# Redesigning a minibinder for a DsrE family protein

The target was a DsrE family protein: MSSKVVIIISTGEKEKALTGMMYAANALKNKWLDDVKVVFFGPSEKLISQDQELQELSSKILKYQTPVACKFISDNEEISNDLEKLGYRIDYVGALISDFIKEGYIPIVF

The starting minibinder: NPNDKQLAAKIKEAAEEEDGQKEVIRLSNLLLETTDESEISIESAEEILASIKKVIDRIKKEHPGDKKYRADLDELKRVYYTIKEIKEEAEANQ

Computed backbone of the complex, before any changes:
Amino acid sequence: MSSKVVIIISTGEKEKALTGMMYAANALKNKWLDDVKVVFFGPSEKLISQDQELQELSSKILKYQTPVACKFISDNEEISNDLEKLGYRIDYVGALISDFIKEGYIPIVF
Amino acid sequence: NPNDKQLAAKIKEAAEEEDGQKEVIRLSNLLLETTDESEISIESAEEILASIKKVIDRIKKEHPGDKKYRADLDELKRVYYTIKEIKEEAEANQ
């Protein structure tokens, strides 16, 4: 049975976002799981666009996997360009997350 | 280290080609496979990062949202952020 997760960073709380991103970075680096996807969906999108420590951590994730941020939220907050400059893919994530679940990814929400 | 300067120049040259992203990826991985990270100079890292960014920006501008280029963009980002970390570590040790 394959071990696949989709880590959804939704929180506006920096410490929770940091925890979820640290788990994702370490799981990717150490190959703890067969696959790790990272999705930013919620207040976390504005948080990562503004917080330098979280941006540094996202660089560690980007060595292995391109995170996706929700297009609807990032457009409404006018941060889509900022997130793309950080290396993120901007896309509609509702269908994306649902497809991951149908493919057997376990959702973990921070 | 003369290897990092030679590969940086080749990567820059490949980045000028219309469809050079795969060669840029190949040469960047070759650098990372054949050169200790501590031996990659800040100057070479900066030149390589600029070359990779040029390719990423060109693909995004000319092929926005095109799924055909998604794998190439993902690989370009992987090598970009790996080399960026190497540069940052070298800068911290100055």

Nothing here was measured in a lab; every structure and binding outcome is a computed prediction.

## Asp74 to Glu, Lys77 to Phe, Glu85 to Asp

The first design changed three residues on the binder's fourth helix. Asp74 had hydrogen-bonded to target Thr66, Lys77 to the backbone of target Gly87, and Glu85 had formed salt bridges with target Lys60 and Lys63.

Together the swaps were expected to help, and this design became the incumbent, the one to build on and beat. Glu74 rested against Thr66, Asp85 kept both salt bridges, and Phe77 lay across target Lys85, Leu86 and Gly87. The ring's broader contact may have contributed, though no swap was tested alone.

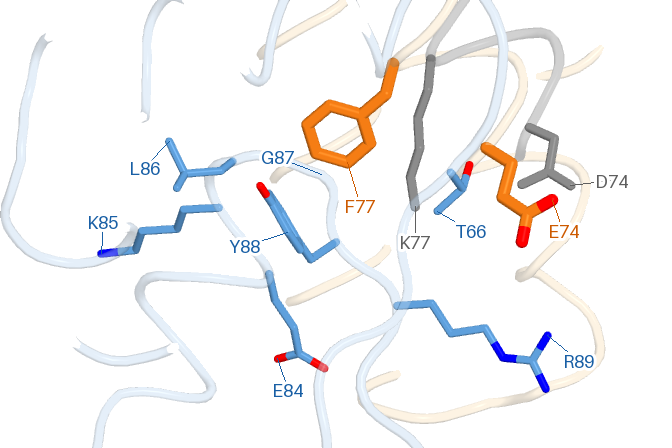
Lys77 to Phe and Asp74 to Glu, with old side chains gray, new ones orange, and target residues including Thr66 and Gly87 blue. Only one of the repeated predictions is pictured each time, with dashes for its possible hydrogen bonds; the text follows the consensus of the predictions, so the two can differ.

## Asp57 to Ala

Binder Asp57, on the third helix, had no lasting contact with the target. Alanine left predicted binding about the same, and the incumbent stayed. The new residue made no steady contact either, probably why losing the charge mattered little.

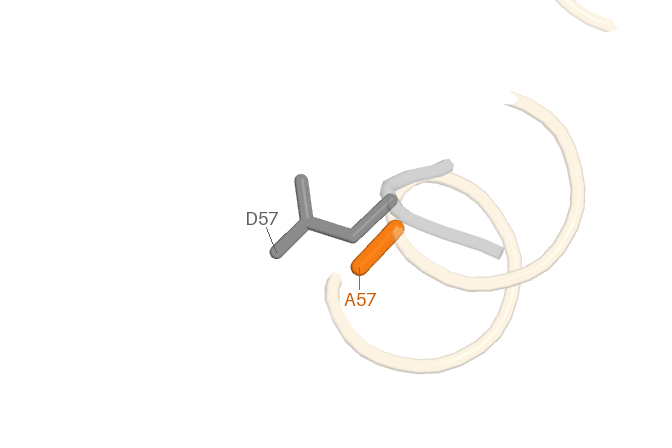
Asp57 to Ala, with no target residue near enough to draw.

## Lys60 to Asn, Glu74 to Asn, Thr82 to Asp

Binder Lys60, on the third helix, had hydrogen-bonded to the backbone of target Glu84. Glu74 had leaned on target Thr66, and Thr82 had grazed target Lys63.

This design was predicted to bind far more weakly and was dropped. It could not be placed reliably on the target. The short asparagines may have lacked reach, but the three effects could not be separated.

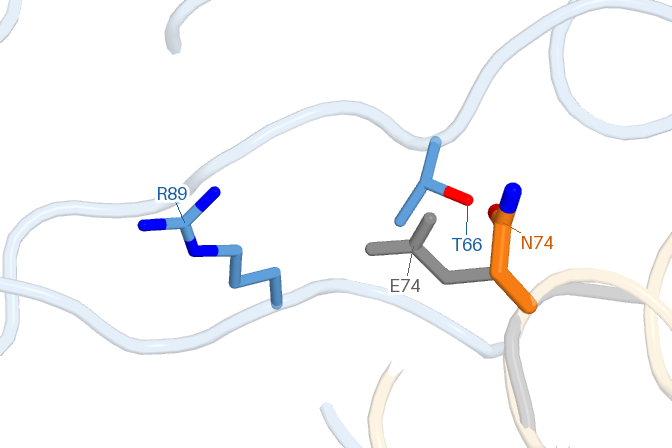
Glu74 to Asn, overlaid on the earlier pose beside target Thr66 and Arg89.

## Glu74 to Leu

Here only binder Glu74, the neighbor of target Thr66, changed. Leucine was expected to hurt badly, and no convincing bound arrangement emerged. Although glutamate's contact looked like simple packing, this site seems to need more than bulk, perhaps a polar tip or a negative charge near target Arg89.

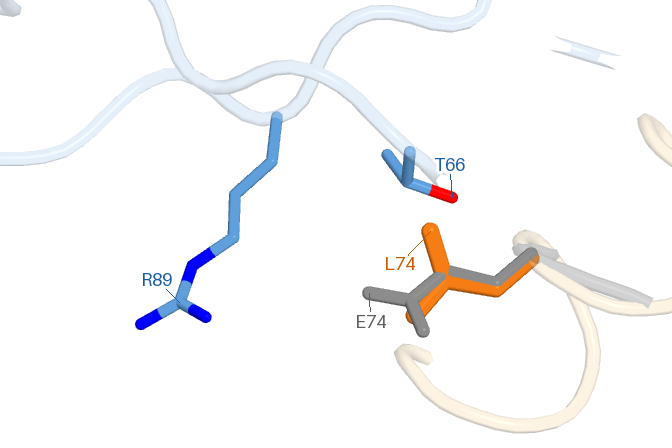
Glu74 to Leu, superimposed on the earlier pose with target Thr66 and Arg89.

## Glu74 to Asp, Phe77 to Arg, Arg78 to Tyr

In the incumbent, Glu74 met target Thr66, Phe77 covered target Lys85 through Gly87, and Arg78 lay against target Lys63.

Predicted binding fell sharply, leaving no dependable complex to inspect. Aspartate at 74 had been compatible with the starting interface, so suspicion leaned toward the lost phenyl ring or the new tyrosine.

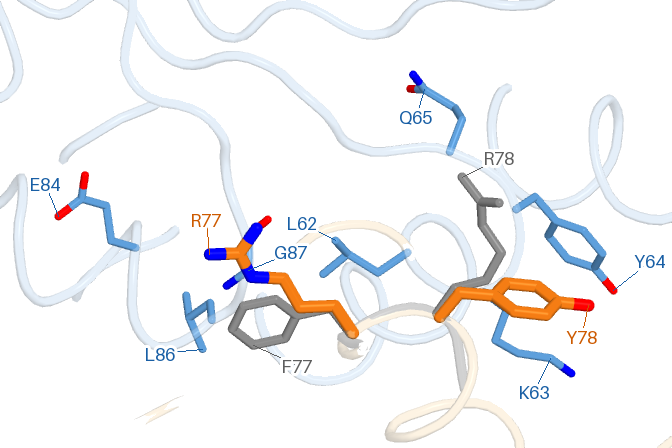
Phe77 to Arg and Arg78 to Tyr, laid onto the earlier pose near target Lys63, Tyr64 and Gly87.

## Arg70 to Trp, Phe77 to Tyr

Binder Arg70, on the fourth helix, had pressed against target Arg89, bringing two positive charges together. Phe77 had spanned target Lys85 through Gly87.

The pair was expected to hurt, so the incumbent held. Trp70 contacted target Arg89 and Asp91, and binder Glu74 gained a hydrogen bond to the backbone of target Thr66. Tyr77 hydrogen-bonded to the backbone of target Glu84 but retained only the Gly87 packing. The new bonds may not have repaid the narrower ring contact.

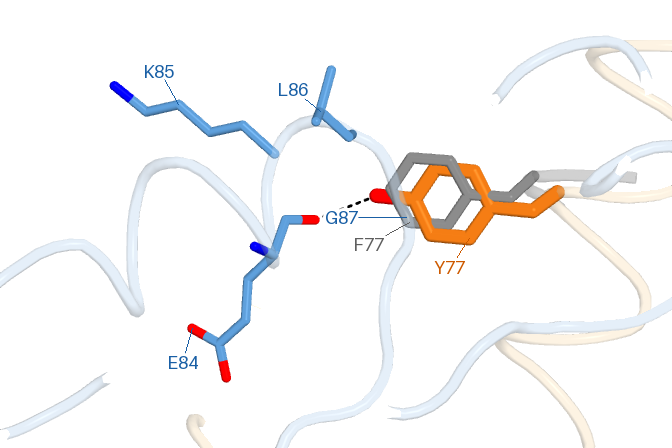
Phe77 to Tyr beside target Glu84, Lys85, Leu86 and Gly87.

## Tyr81 to Glu

Binder Tyr81, on the fourth helix, had nestled against target Ser59, Leu62 and Lys63 while hydrogen-bonding to the backbone of target Leu86.

With glutamate, the design was predicted to bind much more weakly, and its placement became uncertain. Tyrosine offers both a broad ring and a hydrogen-bond donor. A charged glutamate supplies neither, which likely explains the loss.

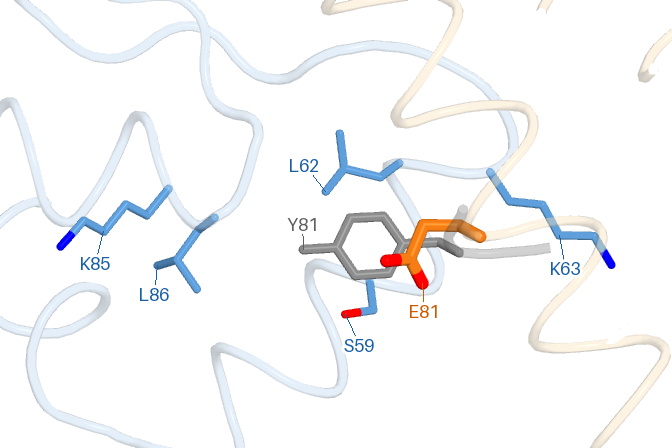
Tyr81 to Glu among target Ser59, Leu62, Lys63 and Leu86.

## Glu74 to Leu, Phe77 to Leu, Tyr81 to Ile

Aliphatic side chains replaced three binder residues that between them had touched target Ser59, Leu62, Lys63, Thr66 and Lys85 through Gly87.

The swaps were expected to hurt severely, and the binder found no clear position. Leu74 alone had already caused a large predicted loss, so this design said little about the two rings.

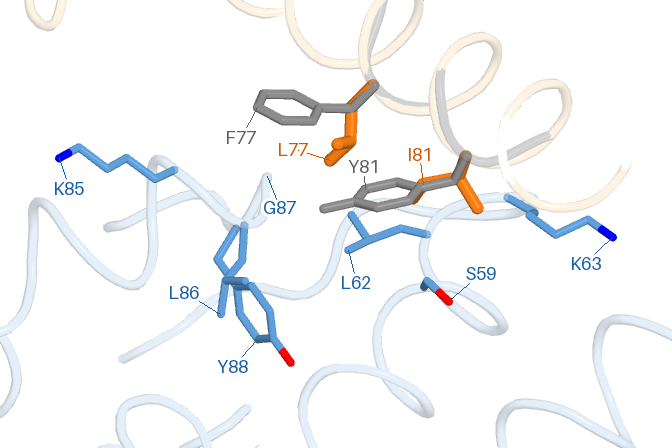
Tyr81 to Ile and Phe77 to Leu, overlaid on the earlier pose near target Leu62, Leu86 and Gly87.

## Arg70 to Gln, Glu74 to Ile, Phe77 to Asp

Binder Arg70 had faced target Arg89, Glu74 had met target Thr66, and Phe77 had covered the patch around target Leu86.

Far weaker binding was predicted, without a trustworthy bound structure. Isoleucine may have repeated leucine's problem at 74, and a small, charged aspartate seemed a poor substitute for a ring.

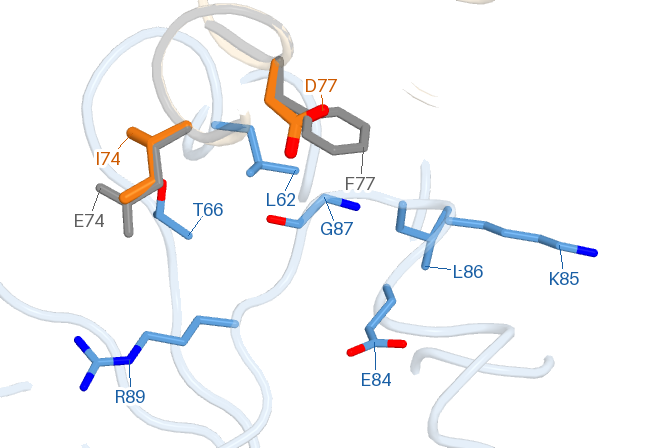
Phe77 to Asp and Glu74 to Ile, placed on the earlier pose with target Thr66, Leu86 and Gly87.

## Gln21 to Tyr, Arg70 to Gln

Binder Gln21, on the second helix, had no steady partner on the target, while Arg70 still sat against target Arg89.

This design was predicted to bind more tightly and took over as the incumbent. Tyr21 made no lasting contact, and Gln70 only brushed Arg89. Relief of charge repulsion is a plausible reason, although an indirect contribution from Tyr21 could not be excluded.

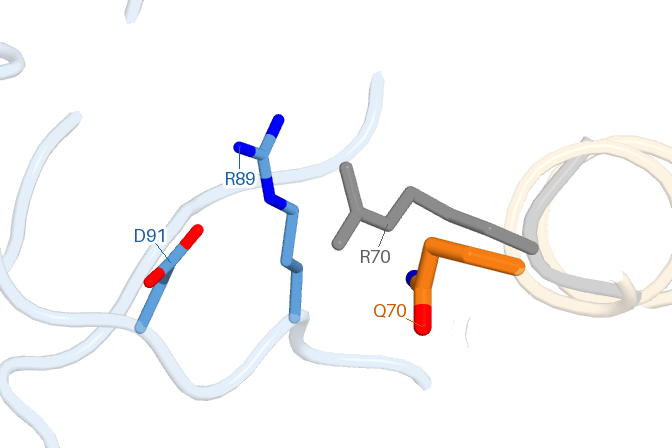
Arg70 to Gln next to target Arg89 and Asp91.

## Lys67 to Asn, Phe77 to Lys

Binder Lys67, on the fourth helix, had only just reached target Asp91, and Phe77 had rested on target Lys85 through Gly87.

The combination was expected to hurt greatly and gave no reliable complex. Losing the ring probably cost something, but the starting design had also carried Lys77, so removing the positive charge near Asp91 may have mattered too.

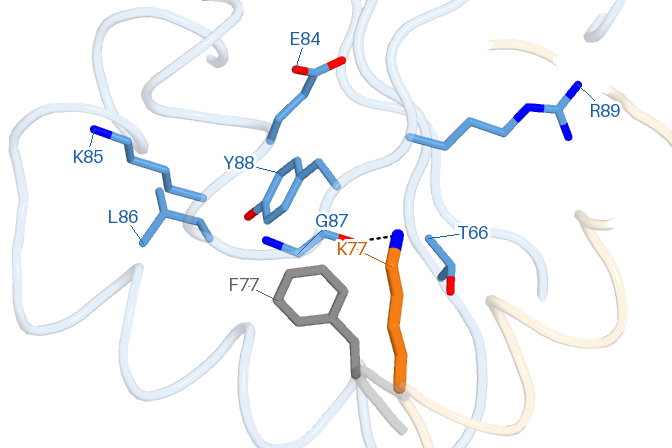
Phe77 to Lys with target Thr66 and Glu84 through Arg89.

## Glu39 to Lys

This swap reversed the charge of Glu39, a binder loop residue with no stable target contact. Predicted binding hardly moved, and the swap was not kept. Lys39 also found no partner, presumably lying too far from the target.

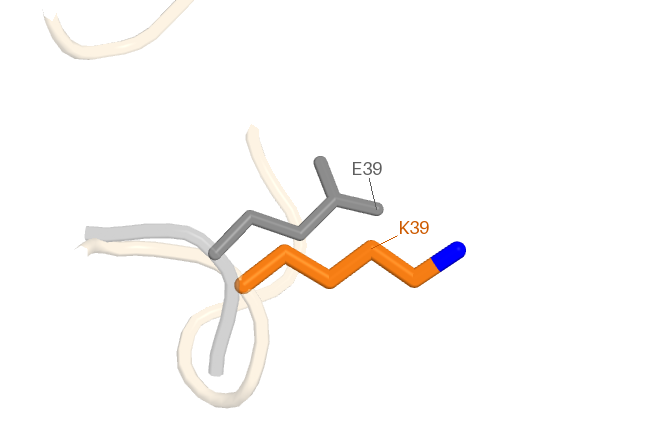
Glu39 to Lys, with no target residue within drawing range.

## Lys60 to Gln

Binder Lys60 had leaned on target Glu84 and hydrogen-bonded to its backbone. Glutamine was expected to help, making this design the new incumbent.

Gln60 kept the hydrogen bond but not the packing. A neutral amide can satisfy a backbone group without bringing a charge along, though the contacts alone did not explain the gain.

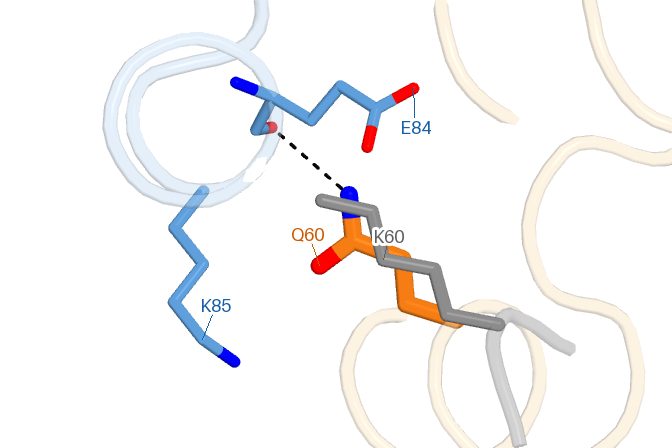
Binder Lys60 to Gln beside target Glu84 and Lys85.

## Arg78 to Lys

Binder Arg78 had lain along target Lys63. With lysine, the design was predicted to bind about as well, so arginine stayed. Lys78 touched both target Lys63 and Tyr64, suggesting that either long, basic side chain could supply the packing.

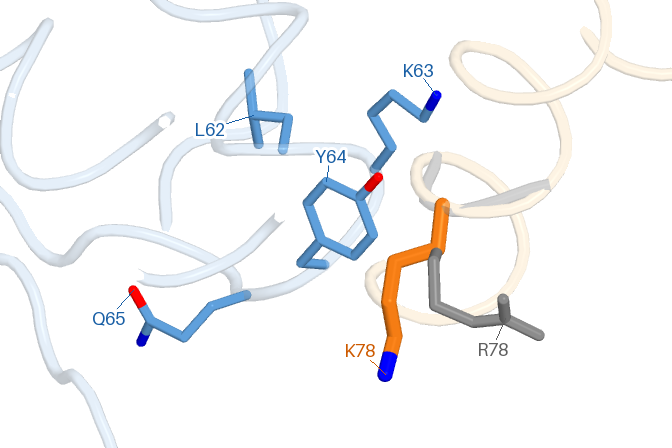
Arg78 to Lys near target Lys63 and Tyr64.

## Lys10 to Leu, Leu30 to Glu, Glu47 to Thr

These residues sat on the binder's first, second and third helices, respectively, and none had consistently touched the target. The swaps were expected to make little difference and were set aside. The replacements likewise formed no steady contacts.

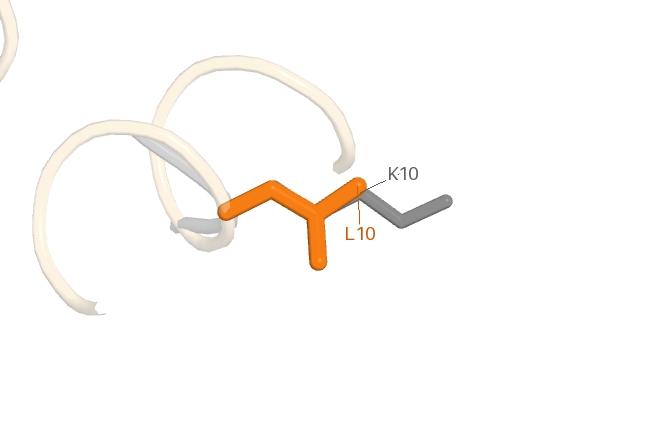
Lys10 to Leu, with no target residue close enough to show.

## Lys67 to Arg, Phe77 to Trp, Lys84 to Thr

In this incumbent, binder Lys67 formed a salt bridge with target Asp91, and binder Lys84 formed another with target Glu56. Phe77 still covered target Lys85 through Gly87.

The design was predicted to bind more weakly. Trp77 touched the same residues as phenylalanine, but both salt bridges vanished: Arg67 sat near the like-charged target Arg89, and Thr84 had no steady contact. Those losses may have outweighed the disappearance of a repulsion between binder Glu88 and target Glu56.

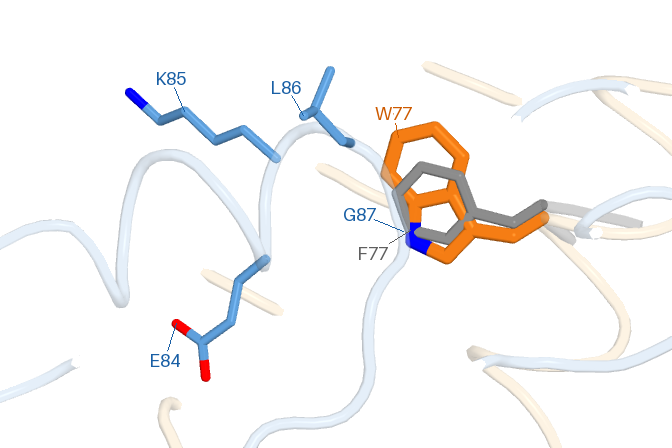
Phe77 to Trp against target Glu84 through Gly87.

## Gln70 to Asp, Arg78 to Glu, Thr82 to Asp

Binder Gln70 now rested against target Arg89, while Arg78 contacted target Lys63 and Thr82 skimmed it.

Making all three acidic was expected to hurt heavily, and no credible binding position remained. Adding acids near basic target residues was apparently not enough, and there were no dependable contacts to show why.

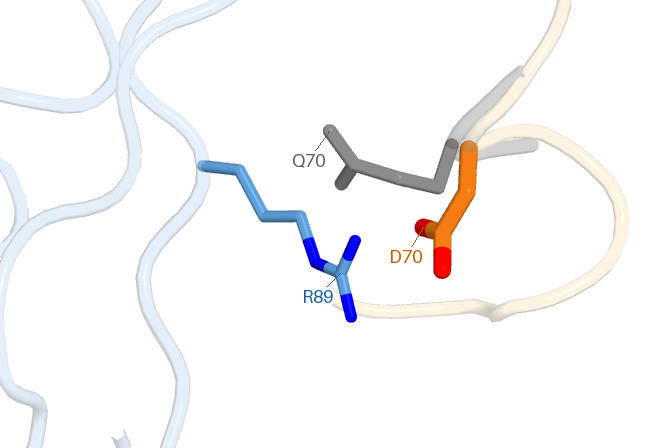
Gln70 to Asp, superimposed on the earlier pose beside target Arg89.

## Gln60 to Tyr, Glu74 to Gln

Binder Gln60 had hydrogen-bonded to the backbone of target Glu84, and Glu74 had sat against target Thr66.

Much weaker binding was predicted, and the incumbent remained. Tyr60 scarcely reached Glu84, Gln74 still touched Thr66, and binder Tyr81 lost its packing against target Lys63. The missing hydrogen bond, the missing charge at 74, or both could have been responsible.

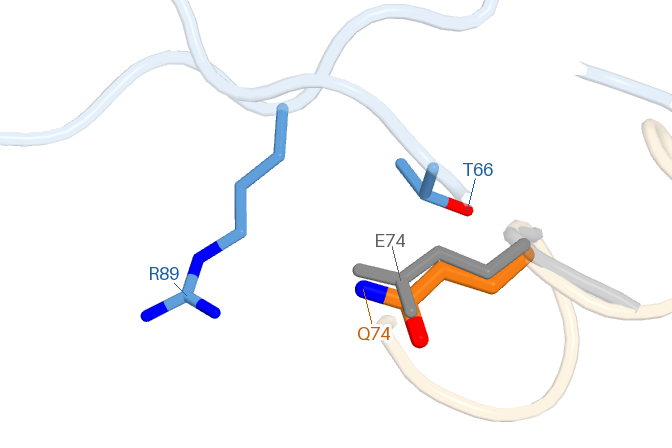
Glu74 to Gln with target Thr66 and Arg89.

## The final design

The best design overall: NPNDKQLAAKIKEAAEEEDGYKEVIRLSNLLLETTDESEISIESAEEILASIKKVIDRIQKEHPGDKKYQADLEELFRVYYTIKDIKEEAEANQ

It carried Gln21 to Tyr, Lys60 to Gln, Arg70 to Gln, Asp74 to Glu, Lys77 to Phe and Glu85 to Asp. It was predicted to bind far more tightly than the start, through a confidently modelled interface built mostly from its fourth helix.

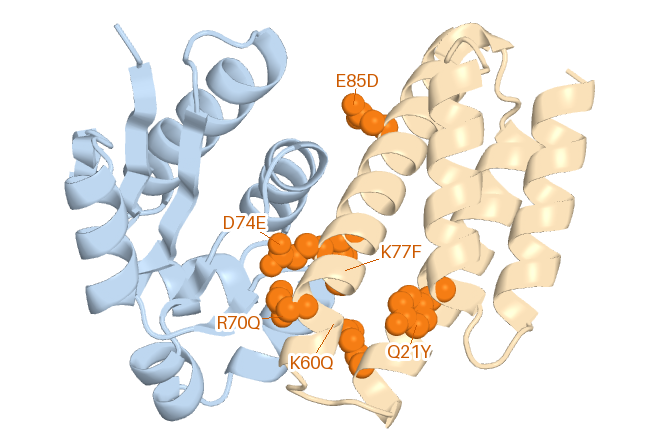
The final complex, with the target pale blue, the binder pale orange, and side chains that differ from the start as orange spheres.

## What this target wants from a binder

The predictions favor two aromatic residues at the center of the interface. Binder Tyr81 packs against target Ser59, Leu62 and Lys63 and hydrogen-bonds to the backbone of Leu86, while binder Phe77 covers target Lys85 through Gly87. They also favor glutamate at binder position 74, against target Thr66. Single swaps support Tyr81 and Glu74. The case for Phe77 is less direct, since it always changed alongside other residues.

Around that center, the predictions favor binder Gln60 for the backbone of target Glu84, a long basic side chain at binder position 78, and probably a neutral glutamine at 70, opposite target Arg89. Salt bridges complete the modelled interface: binder Lys67 with target Asp91, binder Lys84 with target Glu56, binder Asp85 with target Lys60 and Lys63, and binder Glu88 with target Lys60.

On the binder, the predictions argue against an aliphatic residue at 74, an acid at 81, giving up the ring at 77, or making 70, 78 and 82 acidic together. Swaps made only at positions away from the target are expected to offer little.